The target is a DUF4314 domain-containing protein from Schlesneria.

Target sequence: MARKKASGGLEGKRIRVRDGVTSPEFADVSFGGWTGVVTEVTGKPPSLKLVIEWDGETLGKMPRDYVTRCESQQLFYQMACLNEADVELLG

Starting nanobody, numbered sequentially along its chain: QVQLQESGGGLVQPGGSLRLSCAASGTDLKLVAAGWYRQAPGKERELVASIISKDRINYAESVEGRFTISRDNVKNTLYLQMNSLKPEDTAMYYCRDYVEKSWGQGTQVTVSS

In silico complex, binder last:
């Protein structure tokens, strides 16, 4: 049986971050319930990594202190890289 | 482990150009989300340019219109074309892979008359 492609068909899919997931950079910041779109997938099963661009709803509710902390450390608050296991597909 | 190697730095006069390259090796992972940072002596490392998807490219205001970030997924290489260089662009330039949170060793850019 052919191996599944690295993306698993996730590019372009909308996702919701599972409860309990925190920012890899700031463990006190919860990403649970944040939504966005997978724009890139890399790695290989079972360790797929997803590049996620947050949607307007998430950006609108994003804690101001998270944004400020990201900017102070030259990180992009508009995106995150998470494991496939950290998200669930929407739709 | 992922290894990132920058190259293309050097000494140039104001108004000159350089093209930096960042090659990734030691893994099957692609540089799909990555960026360029710089650090001048006595200053914090700052974002210069990033590419996080085919449609999302960002630049620091100080370099917009002069620098162009691009990537070649076949060669697994990130580029920074730097035009109209100014003395304030003098810094060590670093490539960062956002997926693995890896940094390169840096390449020095010096803009001096």
């Amino acid at each position: 049986m052919a191996r599944k492609k690295a993306s698993g068909g996730l590019e372009g899919k909308r996702i919701r971050v599972r409860d309990g997931v925190t920012s890899p950079e700031f463990a006190d910041v919860s990403f649970g319930g944040w939504t966005g779109v997978v724009t890139e997938v890399t790695g290989k099963p079972p360790s797929l990594k997803l590049v996620i661009e947050w949607d307007g709803e998430t950006l609108g509710k994003m804690p101001r202190d998270y944004v400020t902390r990201c900017e102070s450390q030259q990180l992009f608050y508009q995106m995150a890289c998470l494991n496939e296991a950290d998200v669930e597909l929407l739709g | 482990q992922v290894q990132l190697q920058e190259s293309g730095g050097g000494l140039v006069q104001p108004g000159g150009s350089l093209r930096l390259s960042c090659a990734a090796s030691g893994t099957d992972l692609k540089l799909v989300a990555a960026g360029w940072y710089r650090q001048a002596p006595g200053k914090e490392r700052e974002l210069v340019a990033s590419i996080i998807s085919k449609d999302r490219i960002n630049y620091a205001e100080s370099v917009e219109g002069r620098f162009t970030i691009s990537r070649d997924n076949v060669k697994n290489t990130l580029y920074l074309q730097m035009n109209s260089l100014k003395p304030e662009d003098t810094a060590m330039y670093y490539c960062r892979d956002y997926v693995e949170k890896s940094w390169g060793q840096g390449t020095q850019v010096t803009v001096s008359s």

All structures and binding effects here are model predictions, so experiments might show something different.

What happens when the binder receives the mutation K30->R in CDR1?

Result: Predicted binding is essentially unchanged. One long, positive side chain replaces another, and neither version can be placed reliably on the target. The starting design remains the template, the best design so far, on which each round builds.

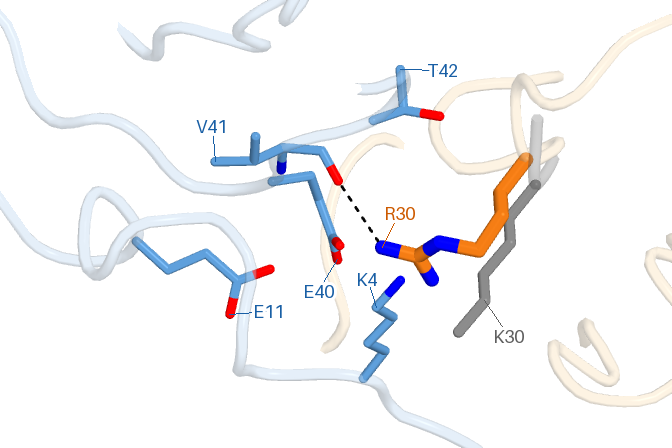
K30->R near target E40, V41 and T42, with the old side chain gray, the new one orange and target residues blue. Each close-up shows one of several predicted models, with close polar atoms joined by dashes; a bond that most other predictions lack is treated as absent in the text.

How does the binder fare with I52->N in CDR2?

Result: It is inferior by the score, and the template stays. A hydrophobic side chain becomes a polar amide, but with the binding position uncertain in both designs, no contact explains the decline.

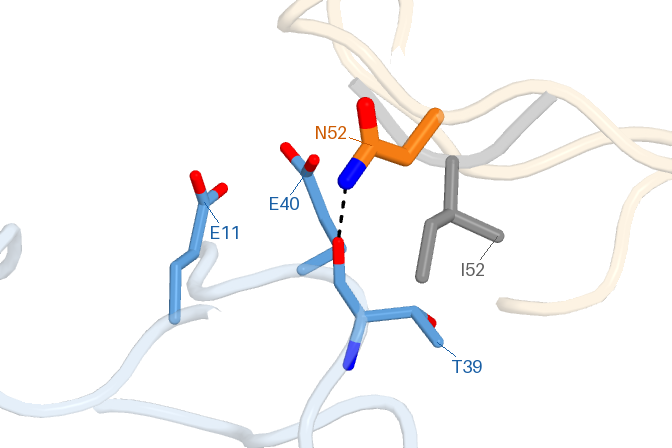
I52->N near target E11, T39 and E40, with the old binder laid onto the new pose.

What follows from combining I52->S in CDR2 with V99->W in CDR3?

Result: Predicted binding is weaker, so neither mutation is kept. One side chain becomes small and polar, the other large and aromatic. The binder still has no dependable placement, and the two effects cannot be separated.

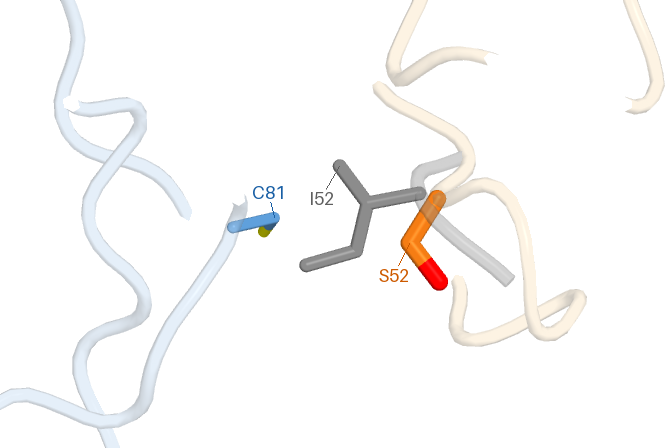
I52->S near target C81, with the old binder laid onto the new pose.

What do L29->N and A33->W, both in CDR1, do together?

Result: The pair is predicted to stabilize the complex greatly, and both enter the template. A previously uncertain binder now has a defined position. Its N29 rests against target T42 and hydrogen-bonds to the backbone of G43, while its W33 lies across target V51, F76, M79, A80 and C81.

A broad indole ring plausibly suits that hydrophobic patch, and an amide suits exposed loop backbone. Neither mutation is tested alone, so the credit belongs to the pair.

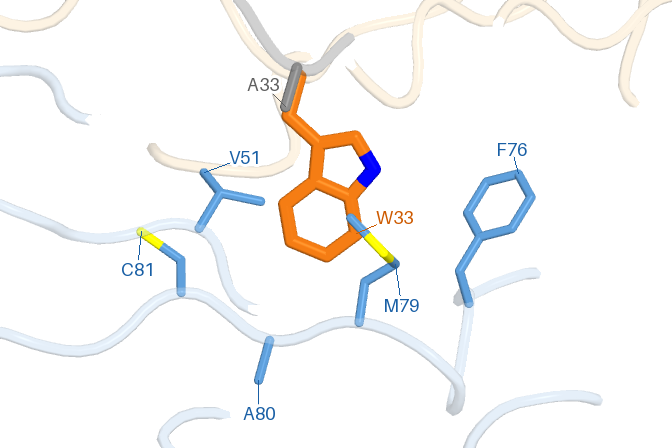
A33->W with target V51, F76, M79, A80 and C81.

What is the effect of K101->I in CDR3?

Result: Predicted binding is stronger, and I101 joins the template. The lysine only grazes target P24 and E25, whereas isoleucine settles against both, perhaps because a compact, branched side chain fits the proline ring better than a long, flexible one.

Other changes may contribute. Binder R96 gains a salt bridge to target E25, and binder L47 comes against target Q74, forming a backbone hydrogen bond as binder R45 loses its own.

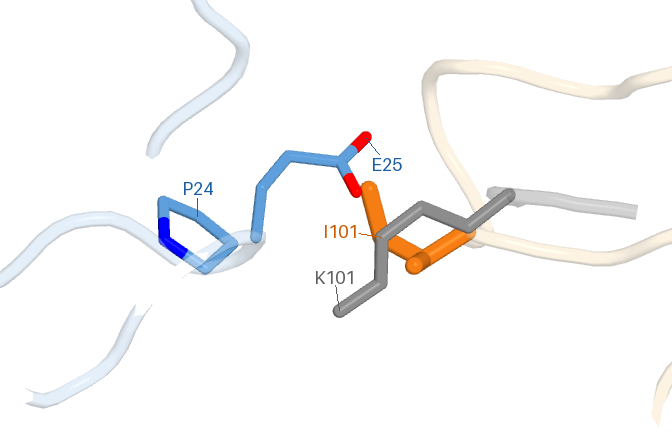
K101->I with target P24 and E25.

How does I101->M compare at the same CDR3 position?

Result: The variant is inferior by the score, and I101 stays. Methionine still touches target P24 and E25, and binder V99 even gains contact with target T42. The contacts do not explain the loss, though immobilizing a more flexible side chain may carry a cost.

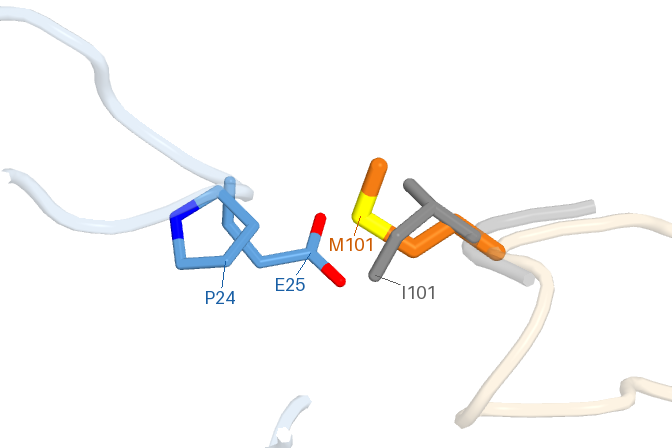
I101->M with target P24 and E25.

What does R56->H in CDR2 do to the complex?

Result: It is predicted to destabilize the complex severely, so the template keeps R56. The arginine forms a salt bridge with target E53, while histidine instead leans on target M79. Shorter and usually uncharged, histidine probably cannot replace that charge pairing.

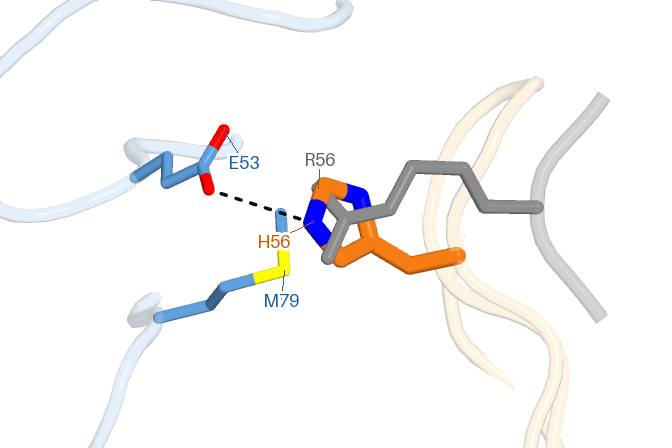
R56->H with target E53 and M79.

What comes of reversing a CDR1 charge with K30->D?

Result: The score is about level, and K30 is retained. Both residues hydrogen-bond to target T42 through their backbone. An interaction that does not use the side chain would explain why the charge matters so little.

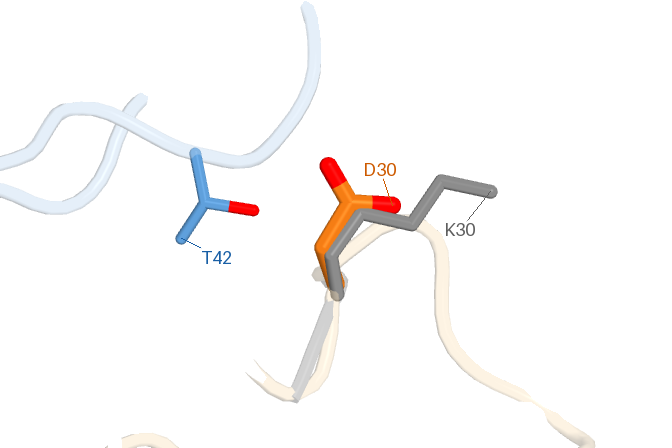
K30->D with target T42.

What happens with I57->L in CDR2?

Result: This design is superior by the score and becomes the template. Neither isomer makes lasting contact with the target, but binder K54 gains a backbone hydrogen bond to target E40. The benefit may be indirect, arising from a shift in how CDR2 sits.

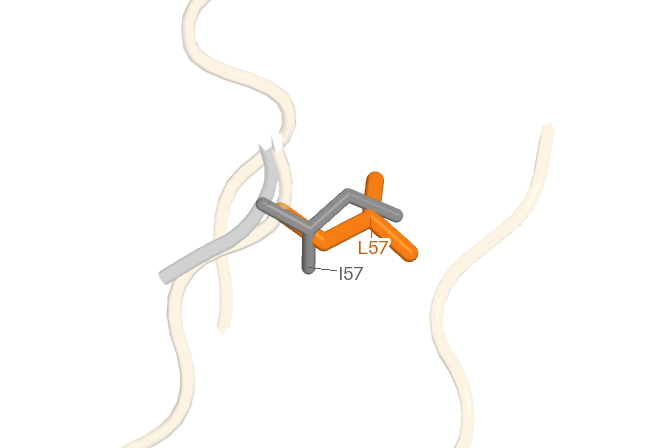
I57->L, with no target residue close enough to be drawn.

How do Y98->G and I101->N in CDR3 affect the design?

Result: Predicted binding is much weaker, and both are discarded. Binder Y98 lies against target L75 and F76, and I101 against P24 and E25; neither replacement holds a contact. Binder W33 also loses target F76, and binder Y37 loses its hydrogen bond and contact with target Q74.

New hydrogen bonds from binder S53 to target T39 and E40, and contact between binder V32 and target V51, do not compensate. Lost nonpolar surface is a likely cause, though each mutation's share is unknown.

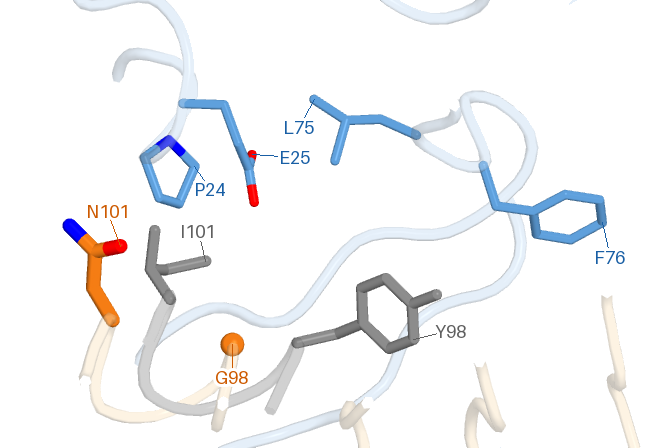
Y98->G and I101->N with target P24, E25, L75 and F76.

What does S50->M in CDR2 bring?

Result: The mutation is predicted to destabilize the complex, leaving the template as it is. Both side chains touch target F76, but binder L47 now loses its contact and backbone hydrogen bond with target Q74, and binder K54 loses its bond to target E40. The extra bulk may push neighboring parts of the interface apart.

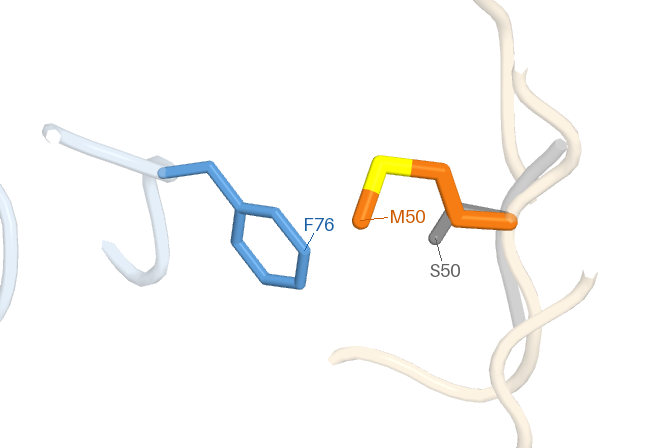
S50->M with target F76.

What about S50->A at that position?

Result: Predicted binding is stronger, and the template takes A50. Alanine keeps the contact with target F76, although binder K54 loses its close packing with target E40. A methyl group probably suits the aromatic ring better than serine's hydroxyl, without methionine's demand for space.

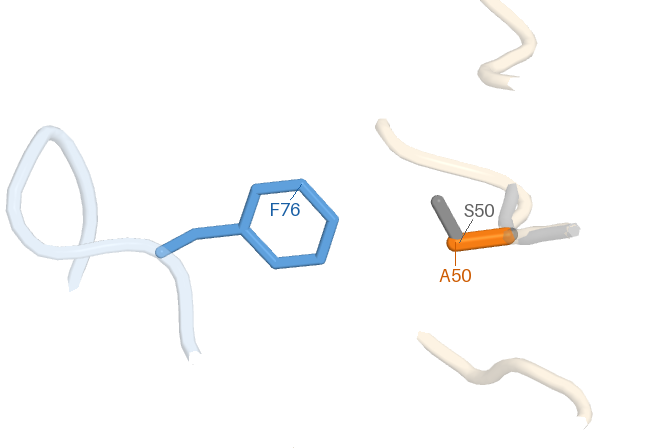
S50->A with target F76.

How does the CDR3 pair V99->L and I101->V perform?

Result: By the score it is inferior, and neither mutation is carried forward. Binder L99 touches target K49 and C81 as valine does, but V101 keeps only target E25, losing P24. The backbone hydrogen bond from binder K54 to target E40 also disappears. Either change in size could be responsible.

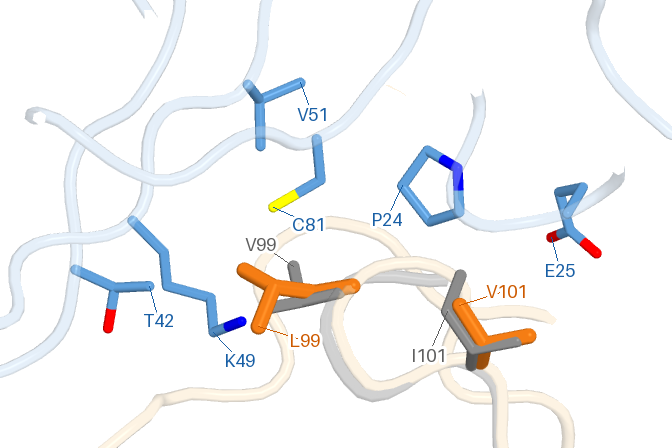
V99->L and I101->V with target P24, E25, K49 and C81.

What follows from R96->E together with V99->W in CDR3?

Result: Predicted binding is far weaker, so the template stands. Binder R96 pairs with target E25 and V99 nestles against target K49 and C81, but the variant can no longer be positioned reliably. Glutamate could repel E25 and tryptophan could crowd its site; this round cannot distinguish the two.

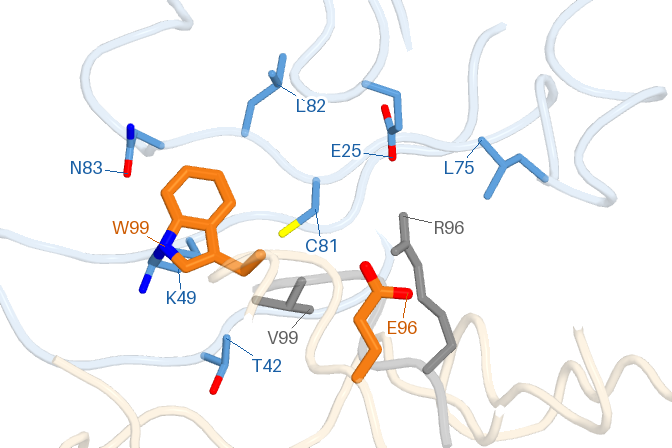
R96->E and V99->W with target E25, K49, L75 and C81.

What does the single CDR3 mutation V99->A do?

Result: It is predicted to destabilize the complex, and V99 stays. Alanine still touches target C81, but exchanges valine's packing against target K49 for a backbone hydrogen bond. Binder R71 also gains a salt bridge to target E40. These polar gains apparently fail to make up for the smaller nonpolar surface.

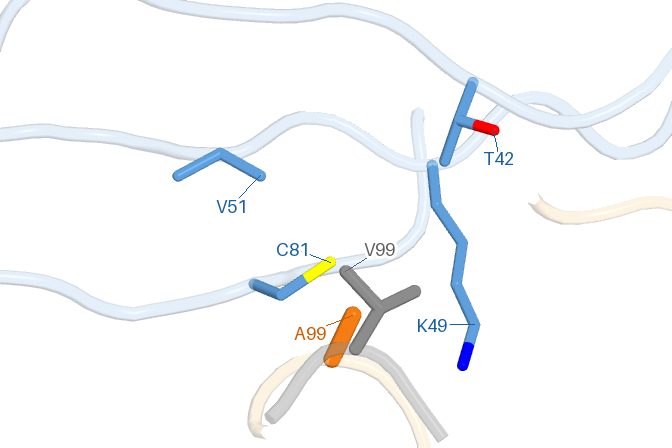
V99->A with target K49, V51 and C81.

How does the binder respond to Y98->E in CDR3?

Result: The variant is far inferior by the score, and Y98 is kept. Glutamate touches target F76 but loses L75. Binder W33 loses target C81, and binder Y37 and L47 lose their hydrogen bonds to target Q74.

Binder R45 and R96 bond to Q74 instead, and binder R71 pairs with target E40, without rescuing the design. A carboxylate is probably a poor substitute for an aromatic ring beside these hydrophobic residues.

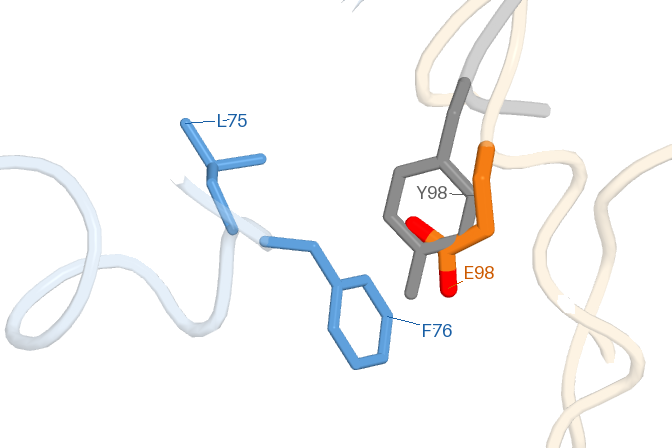
Y98->E with target L75 and F76.

What is the effect of I101->T in CDR3?

Result: Predicted binding hardly changes, and the template keeps I101. Threonine retains contact with target P24 while giving up E25. It branches near the backbone as isoleucine does, suggesting that a compact shape against the proline matters more than strict hydrophobicity.

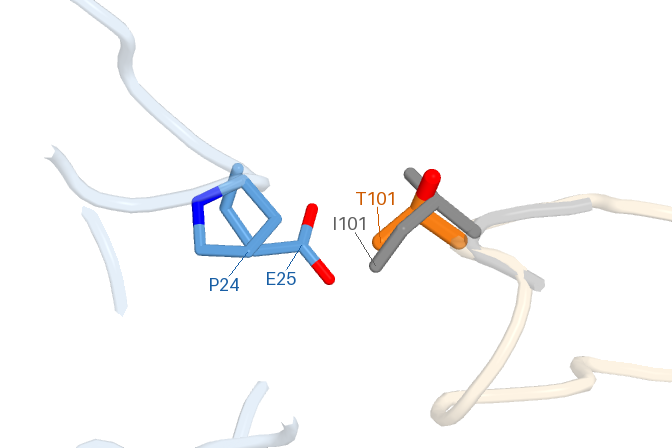
I101->T with target P24 and E25.

What happens with I52->V in CDR2?

Result: The two designs are about equal by the score, so I52 remains. Both side chains sit against target F76 and M79. Valine preserves the branched, nonpolar character, and isoleucine's extra carbon appears to add little.

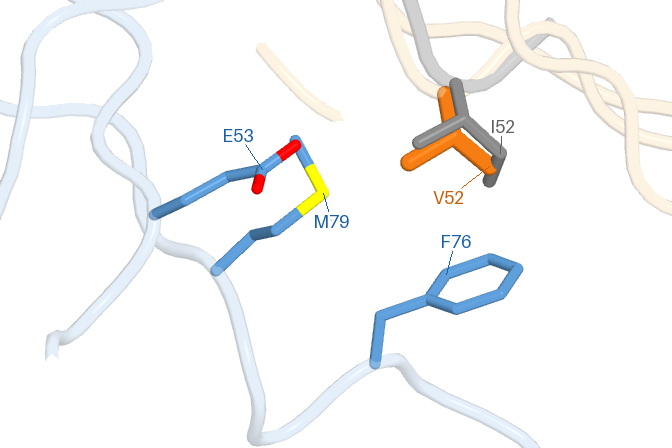
I52->V with target E53, F76 and M79.

The best design overall carries L29->N, A33->W, S50->A, I57->L and K101->I. Its predicted binding is much stronger than the starting design's, and its interface is modelled with confidence.

Final sequence: QVQLQESGGGLVQPGGSLRLSCAASGTDNKLVWAGWYRQAPGKERELVAAIISKDRLNYAESVEGRFTISRDNVKNTLYLQMNSLKPEDTAMYYCRDYVEISWGQGTQVTVSS

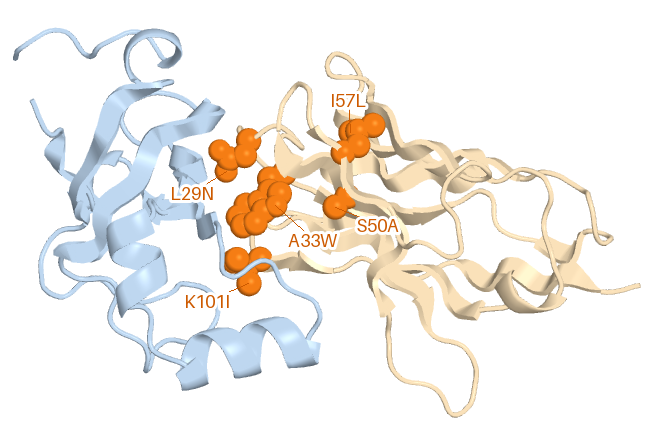
The whole final complex, with the target pale blue, the binder pale orange and side chains that differ from the start as orange spheres.

The predictions favor a binder that covers the target's hydrophobic patch of V51, L75, F76, M79, A80 and C81. Binder W33 and Y98 supply aromatic rings, while position 50 prefers a small, nonpolar side chain and position 52 accepts isoleucine or valine. Among the residues tried, valine does best at binder position 99, beside target K49 and C81. Position 101 favors isoleucine or threonine against target P24.

Around this patch, the favored design pairs binder R56 with target E53, R96 with target E25, and D28 with target K44, though only R56 is tested alone. Hydrogen bonds link binder N29, K30 and K54 to target G43, T42 and E40, respectively, and framework Y37 and L47 to target Q74. Position 30 tolerates either charge, and leucine at 57 seems to help indirectly.

The predictions argue against methionine at binder positions 50 and 101, asparagine at 52, histidine at 56, glutamate at 98 and alanine at 99. They also disfavor trading nonpolar contact at 98 or 99 for extra polar bonds elsewhere.